Side-chain changes in a nanobody directed at a bacterial aldolase

A phenylalanine on a strand of the target, a putative 4-hydroxy-4-methyl-2-oxoglutarate aldolase, was the most distinctive residue of the site examined here. Beside it lay a helix and two glycine-containing loops. All structures and outcomes were computed, so the effects on binding, however plausible, remain unmeasured predictions.

Target sequence: MQEIIEGLKRFDTATVFNALVLKLGLPNEEYTDHTIRCLLPELGSAVGFAVTAQVTTNDADGSGLEWLDYYAYLESQPGPLLAVLQDVDSRPGRGASFGDGMARVHRRLGVAGVLVEGTVRDLAGIGQVGLPVWALGTVPGHGVFRVIGFGGPVRVGQLTIHPGDLLMADGDGCVRIPVEQAADVLRLAGEVRAKEQAIFDFYAAPDFSVARMRAQTR

Starting nanobody: QVQLVESGGSLVQPGGSLRLSCAASGRTRGIVGMGWFRQAPGKEREFVAAIVWYSGRTNYADSAKGRFTLSRDNTKNTVYLQMNSLKPDDTAVYYCAAQLFYTGSGSAEAYDYWGQGTQVTVSS

Folding the sequences together gives this model.
Amino acid sequence: MQEIIEGLKRFDTATVFNALVLKLGLPNEEYTDHTIRCLLPELGSAVGFAVTAQVTTNDADGSGLEWLDYYAYLESQPGPLLAVLQDVDSRPGRGASFGDGMARVHRRLGVAGVLVEGTVRDLAGIGQVGLPVWALGTVPGHGVFRVIGFGGPVRVGQLTIHPGDLLMADGDGCVRIPVEQAADVLRLAGEVRAKEQAIFDFYAAPDFSVARMRAQTR
Amino acid sequence: QVQLVESGGSLVQPGGSLRLSCAASGRTRGIVGMGWFRQAPGKEREFVAAIVWYSGRTNYADSAKGRFTLSRDNTKNTVYLQMNSLKPDDTAVYYCAAQLFYTGSGSAEAYDYWGQGTQVTVSS
């Protein structure tokens, strides 16, 4: 599995998605929608297994959970990890769900990246930690901010993520890769790259024309 | 699939003590919380105590606070309910339960797996 994860990092999510289409067909919506943005693109991509939490920003907390309960959960999970936090506050995004203090703890617990259905703050500090983040956006403040659940399904954009899902994220967003298909998806990603290179070489040829392009697709 | 097996239920006198055990087996890796419920004759099943599996932190129903202690042994996938100062009102079938998603709820609907129960009887 680790060799497959390292191999996937050599590709982008668009190429991996095309490999998923070759394996599983269309339609395929196993990726985040446009609302989830890569906030630190200079840090590159992340590949890992999902660990999940639900958080609130200012709603009353009836759960009795503490942040240390969530961190104990993260520490117990085999990595590499992608942490996935869903802000389930009655007004999602009104305060940050992730910041640079949390980034330090997550990094120390083996988290390779964080997806947030919500907002984050302190991007400069998160960037210094070297922890890539995907979110709806940023706000400067936080609320009371509580973890209210972990280890279950969470939603990030259009994608519902379960604990243990294999995820890959880069500048375009996050795609889910079925774990049982990951070796085939990696192999097919290599084939997609090779076929695309051949097509791009055709587009760059001095004799390129739309007529030649149409003849090629026949 | 997770299987839960309770043990330790018996007859005790008022003021006595009893220790219940619950062993989990099967696909236990996904368990994030465990708890105890009880059901007395003619009553609905009620929450007693829960433990966050990875941190060991516990919470208790008001009826159990100060008298019952929930603990775990991660090496055996087992939780224990130590019940002290037992009262006749504690007479019930005690059920072990496990959660795949910990929400802190004392509701039975939050629990995904259940044991078959162990009888506790407190009488003179």

Residues are numbered sequentially along each chain, without an antibody numbering scheme. At the outset, the target's F150 touched binder residues V32 in CDR1, V52 in CDR2, and F101 and Y102 in CDR3. CDR2 also lay against the helix bearing the target's D69. Each design was compared with the parent sequence, meaning the best one up to that point.

(1) With Y to S at position 54, predicted affinity went down. This CDR2 tyrosine had rested on the target's helix at A72, Y73 and S76 and hydrogen-bonded to its Q77. Serine probably covered too little of that surface, although no reliable pose was obtained to confirm this. The parent sequence was kept.

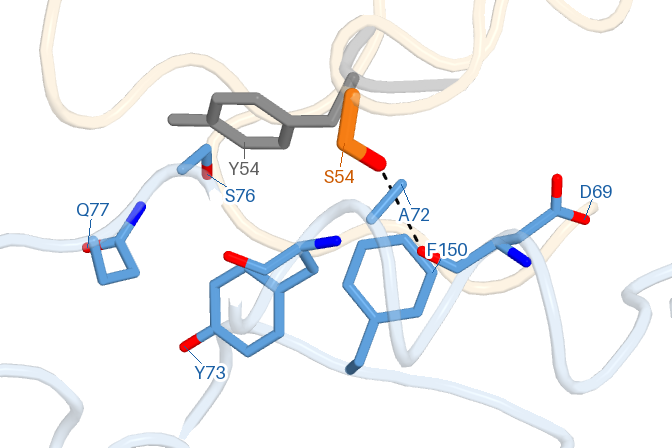
Y to S at position 54 near target A72, Y73, S76 and Q77, with the old side chain gray, the new one orange and target residues blue. The close-ups each come from a single predicted structure, whose polar contacts are dashed; a bond that most other predictions lack is treated as absent in the text.

(2) For Y to I at position 54, binding was expected to be much weaker than that of the parent sequence. Isoleucine is hydrophobic, but it branches close to the backbone and cannot hydrogen-bond to the target's Q77. Its shape may have suited the helix poorly, though the complex could not be placed with confidence. The change was dropped.

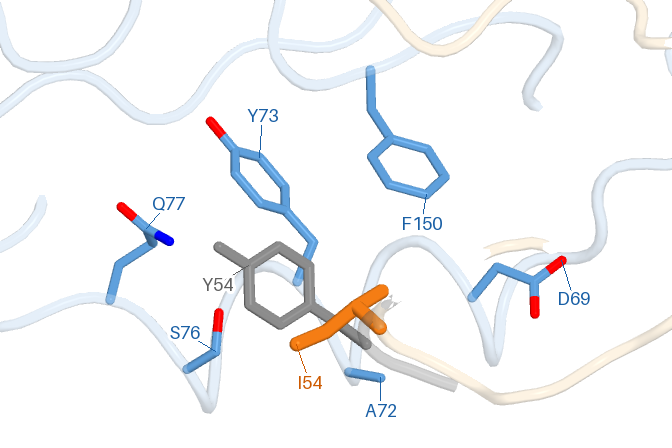
Y to I at position 54, beside target A72, Y73, S76 and Q77.

(3) Changing S to H at position 55 signalled a large loss of predicted affinity and was rejected. The serine, in CDR2, had sat against the target's D69 and hydrogen-bonded to it. A bulky imidazole may not have fitted where the small hydroxyl did, but the model was too uncertain to tell.

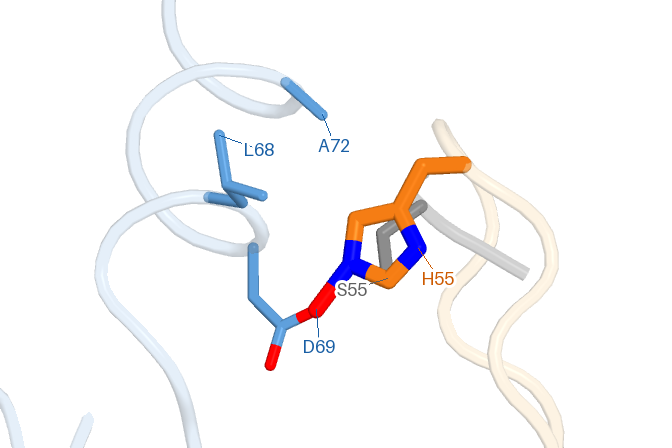
S to H at position 55, with target L68, D69 and A72.

(4) Applied together, L to T at position 100 and Y to K at position 102 favored binding in the prediction. CDR3 position 100 only grazed the target's G151 region, before and after. The tyrosine had leaned on target L65 and F150, with a main-chain hydrogen bond to the latter, whereas the lysine held no persistent contact. The binder's F101 gained target P153, while its V52 lost F150. These shifts did not readily explain the improvement, and neither change could be credited alone. Both entered the parent sequence.

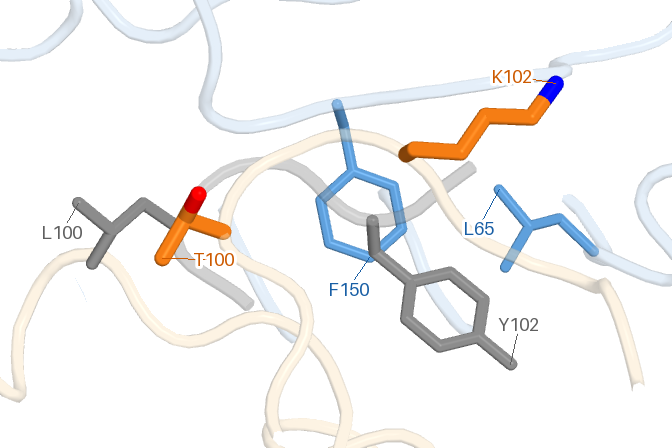
L to T at position 100 and Y to K at position 102, with target L65 and F150.

(5) A design with S to N at position 55 and F to S at position 101 would be expected to bind far more weakly than the parent sequence. It replaced a hydrogen-bond partner of target D69 and removed a ring that had spanned target Q54 and G149 to P153. No dependable pose emerged, either change could have been responsible, and neither was kept.

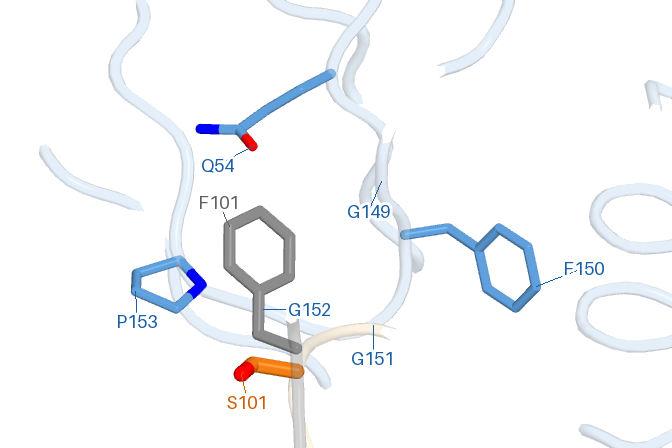
F to S at position 101, against target Q54 and G149 to P153.

(6) F to Y at position 101 and G to Q at position 104 greatly weakened modelled binding. The tyrosine retained only target G152 and P153, losing Q54, G149, F150 and G151. In place of the CDR3 glycine's faint contact, glutamine lay against target G62 and S63 and hydrogen-bonded to the G62 backbone. The added hydroxyl may have displaced the ring, or the glutamine may have moved the loop. Both were discarded.

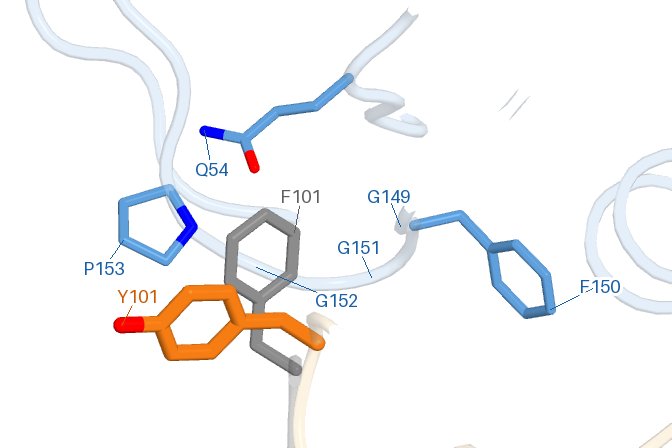
F to Y at position 101, against target Q54 and G149 to P153.

(7) Predicted affinity fell sharply with R to S at position 57. In the parent sequence, this CDR2 arginine formed salt bridges with target E66 and D69 and a hydrogen bond to the G64 backbone. The design gave no trustworthy pose, plausibly because serine has neither the charge nor the reach for this acidic patch. Arginine was retained.

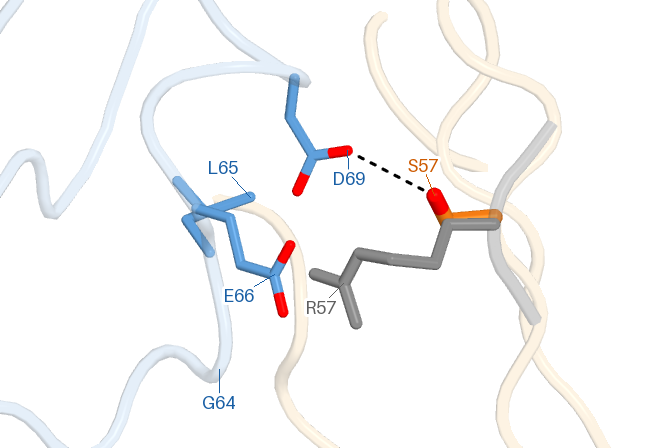
R to S at position 57, facing target G64, L65, E66 and D69.

(8) For R to S at position 57 combined with F to S at position 101, the expectation was much weaker binding. Both the salt-bridging group and the ring beside target F150 were gone, and the pose was unresolved. Since the arginine change had been damaging alone, this design said little about position 101. It was not carried forward.

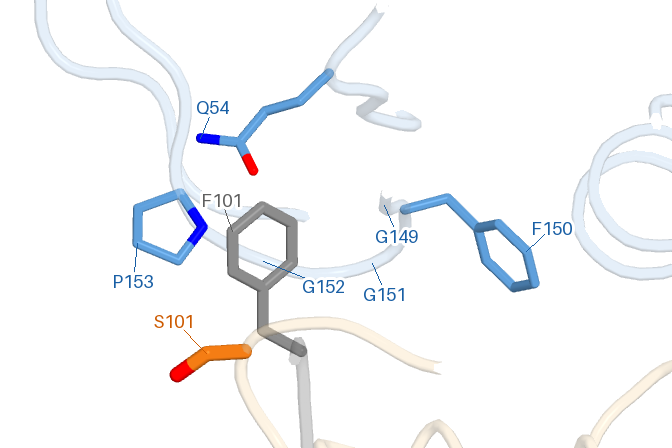
F to S at position 101, with target Q54 and G149 to P153.

(9) Y to P at position 54 pointed to a gain in predicted affinity. Proline kept contact with target A72 and Y73 but gave up S76 and Q77. Meanwhile the binder's V32 reached target Y73, its V52 regained F150, and its F101 lost P153. Given the results with serine and isoleucine, neither smallness nor hydrophobicity alone accounted for the gain. Proline's compact ring and constrained backbone may have seated CDR2 more snugly. This design became the parent sequence.

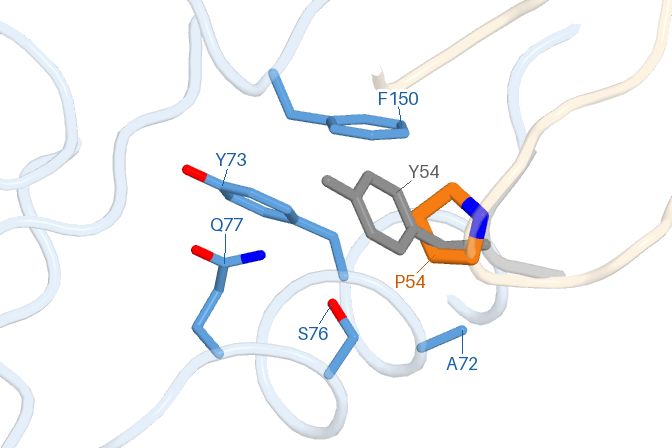
Y to P at position 54, beside target A72, Y73, S76, Q77 and F150.

(10) Introduced into the parent sequence, T to V at position 103 and G to N at position 104 were computed to disfavor binding. Valine still brushed target S63, I148 and G149 but no longer L65, while asparagine traded the glycine's light contacts with S63 and L65 for one with G62. Such marginal contacts explained little, although CDR3 may have needed the flexibility of glycine. The pair was set aside.

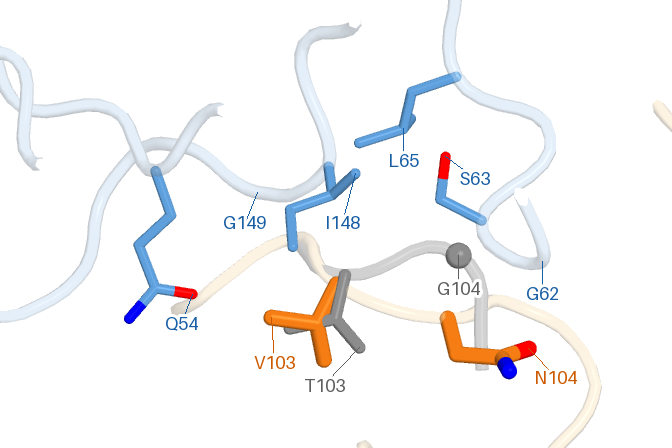
T to V at position 103 and G to N at position 104, near target G62, S63, L65, I148 and G149.

(11) With V to S at position 52, one would expect the nanobody to bind much less tightly. Valine had nestled against both D69 and F150 of the target, whereas serine scarcely reached either. A nonpolar filler between helix and strand therefore appeared important, and valine stayed.

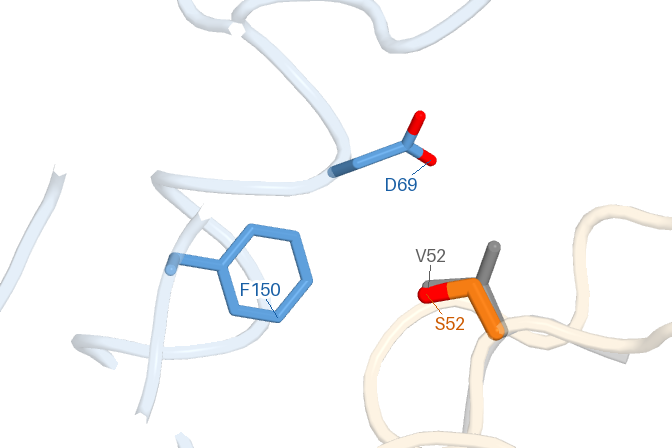
V to S at position 52, with target D69 and F150.

(12) R to N at position 57 weakened predicted binding, though less severely than serine had in an earlier parent sequence. Asparagine hydrogen-bonded to target D69 but lost both salt bridges and the bond to the G64 backbone. A neutral amide seemed only a partial substitute for arginine, and it was not adopted.

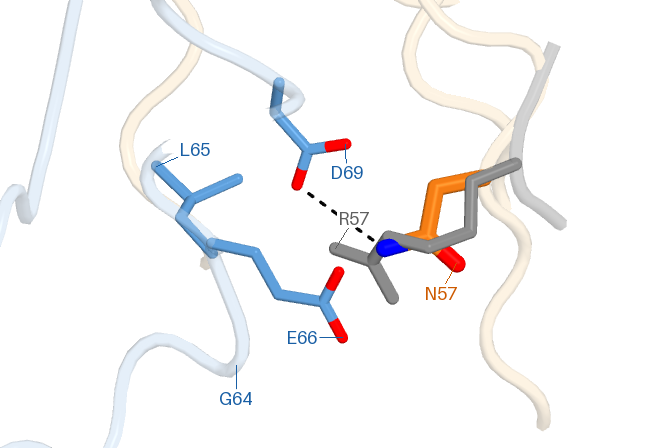
R to N at position 57, facing target G64, L65, E66 and D69.

(13) With T to P at position 100 and F to Y at position 101, predicted affinity dropped steeply. Proline, like threonine, hardly touched the target. The tyrosine lay on target G151, G152 and P153, having left Q54, G149 and F150. This echoed design 6 and suggested that the hydroxyl was unwelcome, though proline could also have distorted CDR3. The parent sequence stood.

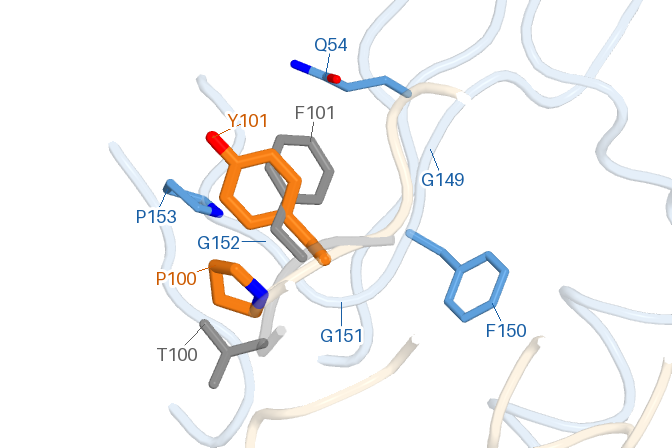
T to P at position 100 and F to Y at position 101, with target Q54 and G149 to P153.

(14) For G to R at position 106, binding was expected to be stronger than that of the parent sequence. Neither residue made lasting contact with the target from this CDR3 position, so the contacts offered no explanation. Loop conformation or long-range attraction to the acidic site may have contributed. The change was kept.

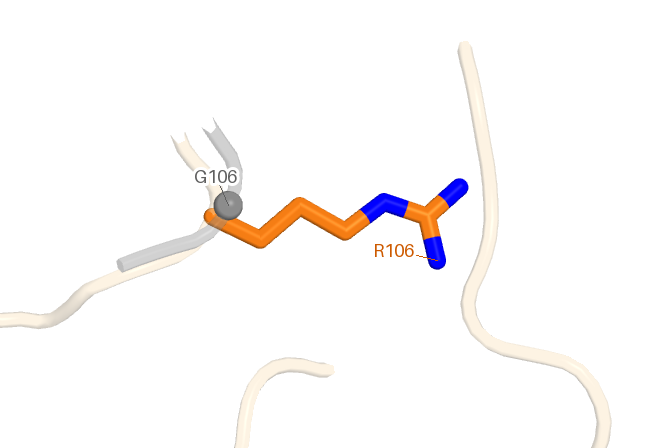
G to R at position 106, with no target residue close enough to be drawn.

Design 14 was the best overall, with a confidently modelled interface and far better predicted binding than the start. It carried P54, T100, K102 and R106. In this complex, the binder's K102 lay against target L65 and F150 and made the same main-chain hydrogen bond as the original tyrosine.

Final nanobody: QVQLVESGGSLVQPGGSLRLSCAASGRTRGIVGMGWFRQAPGKEREFVAAIVWPSGRTNYADSAKGRFTLSRDNTKNTVYLQMNSLKPDDTAVYYCAAQTFKTGSRSAEAYDYWGQGTQVTVSS

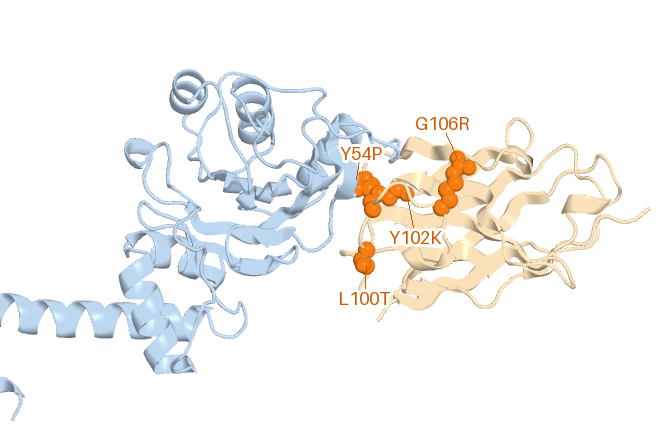
The final complex, with the target pale blue, the binder pale orange and side chains that differ from the start as orange spheres.

Taken together, the predictions favored surrounding the target's F150 with the binder's nonpolar V32, V52 and F101, alongside a backbone hydrogen bond from position 102 that did not require an aromatic side chain. For the target's acidic E66 and D69, they favored a long, positive arginine at binder position 57 and a small hydrogen-bonding serine at 55. Proline at 54 best suited the target's helix at A72 and Y73, and arginine at 106 helped for reasons that remained unclear. The predictions argued against serine at 52, serine or isoleucine at 54, histidine at 55 and short neutral residues at 57. Replacing F101 or G104 also looked unfavorable, although neither change was tested alone.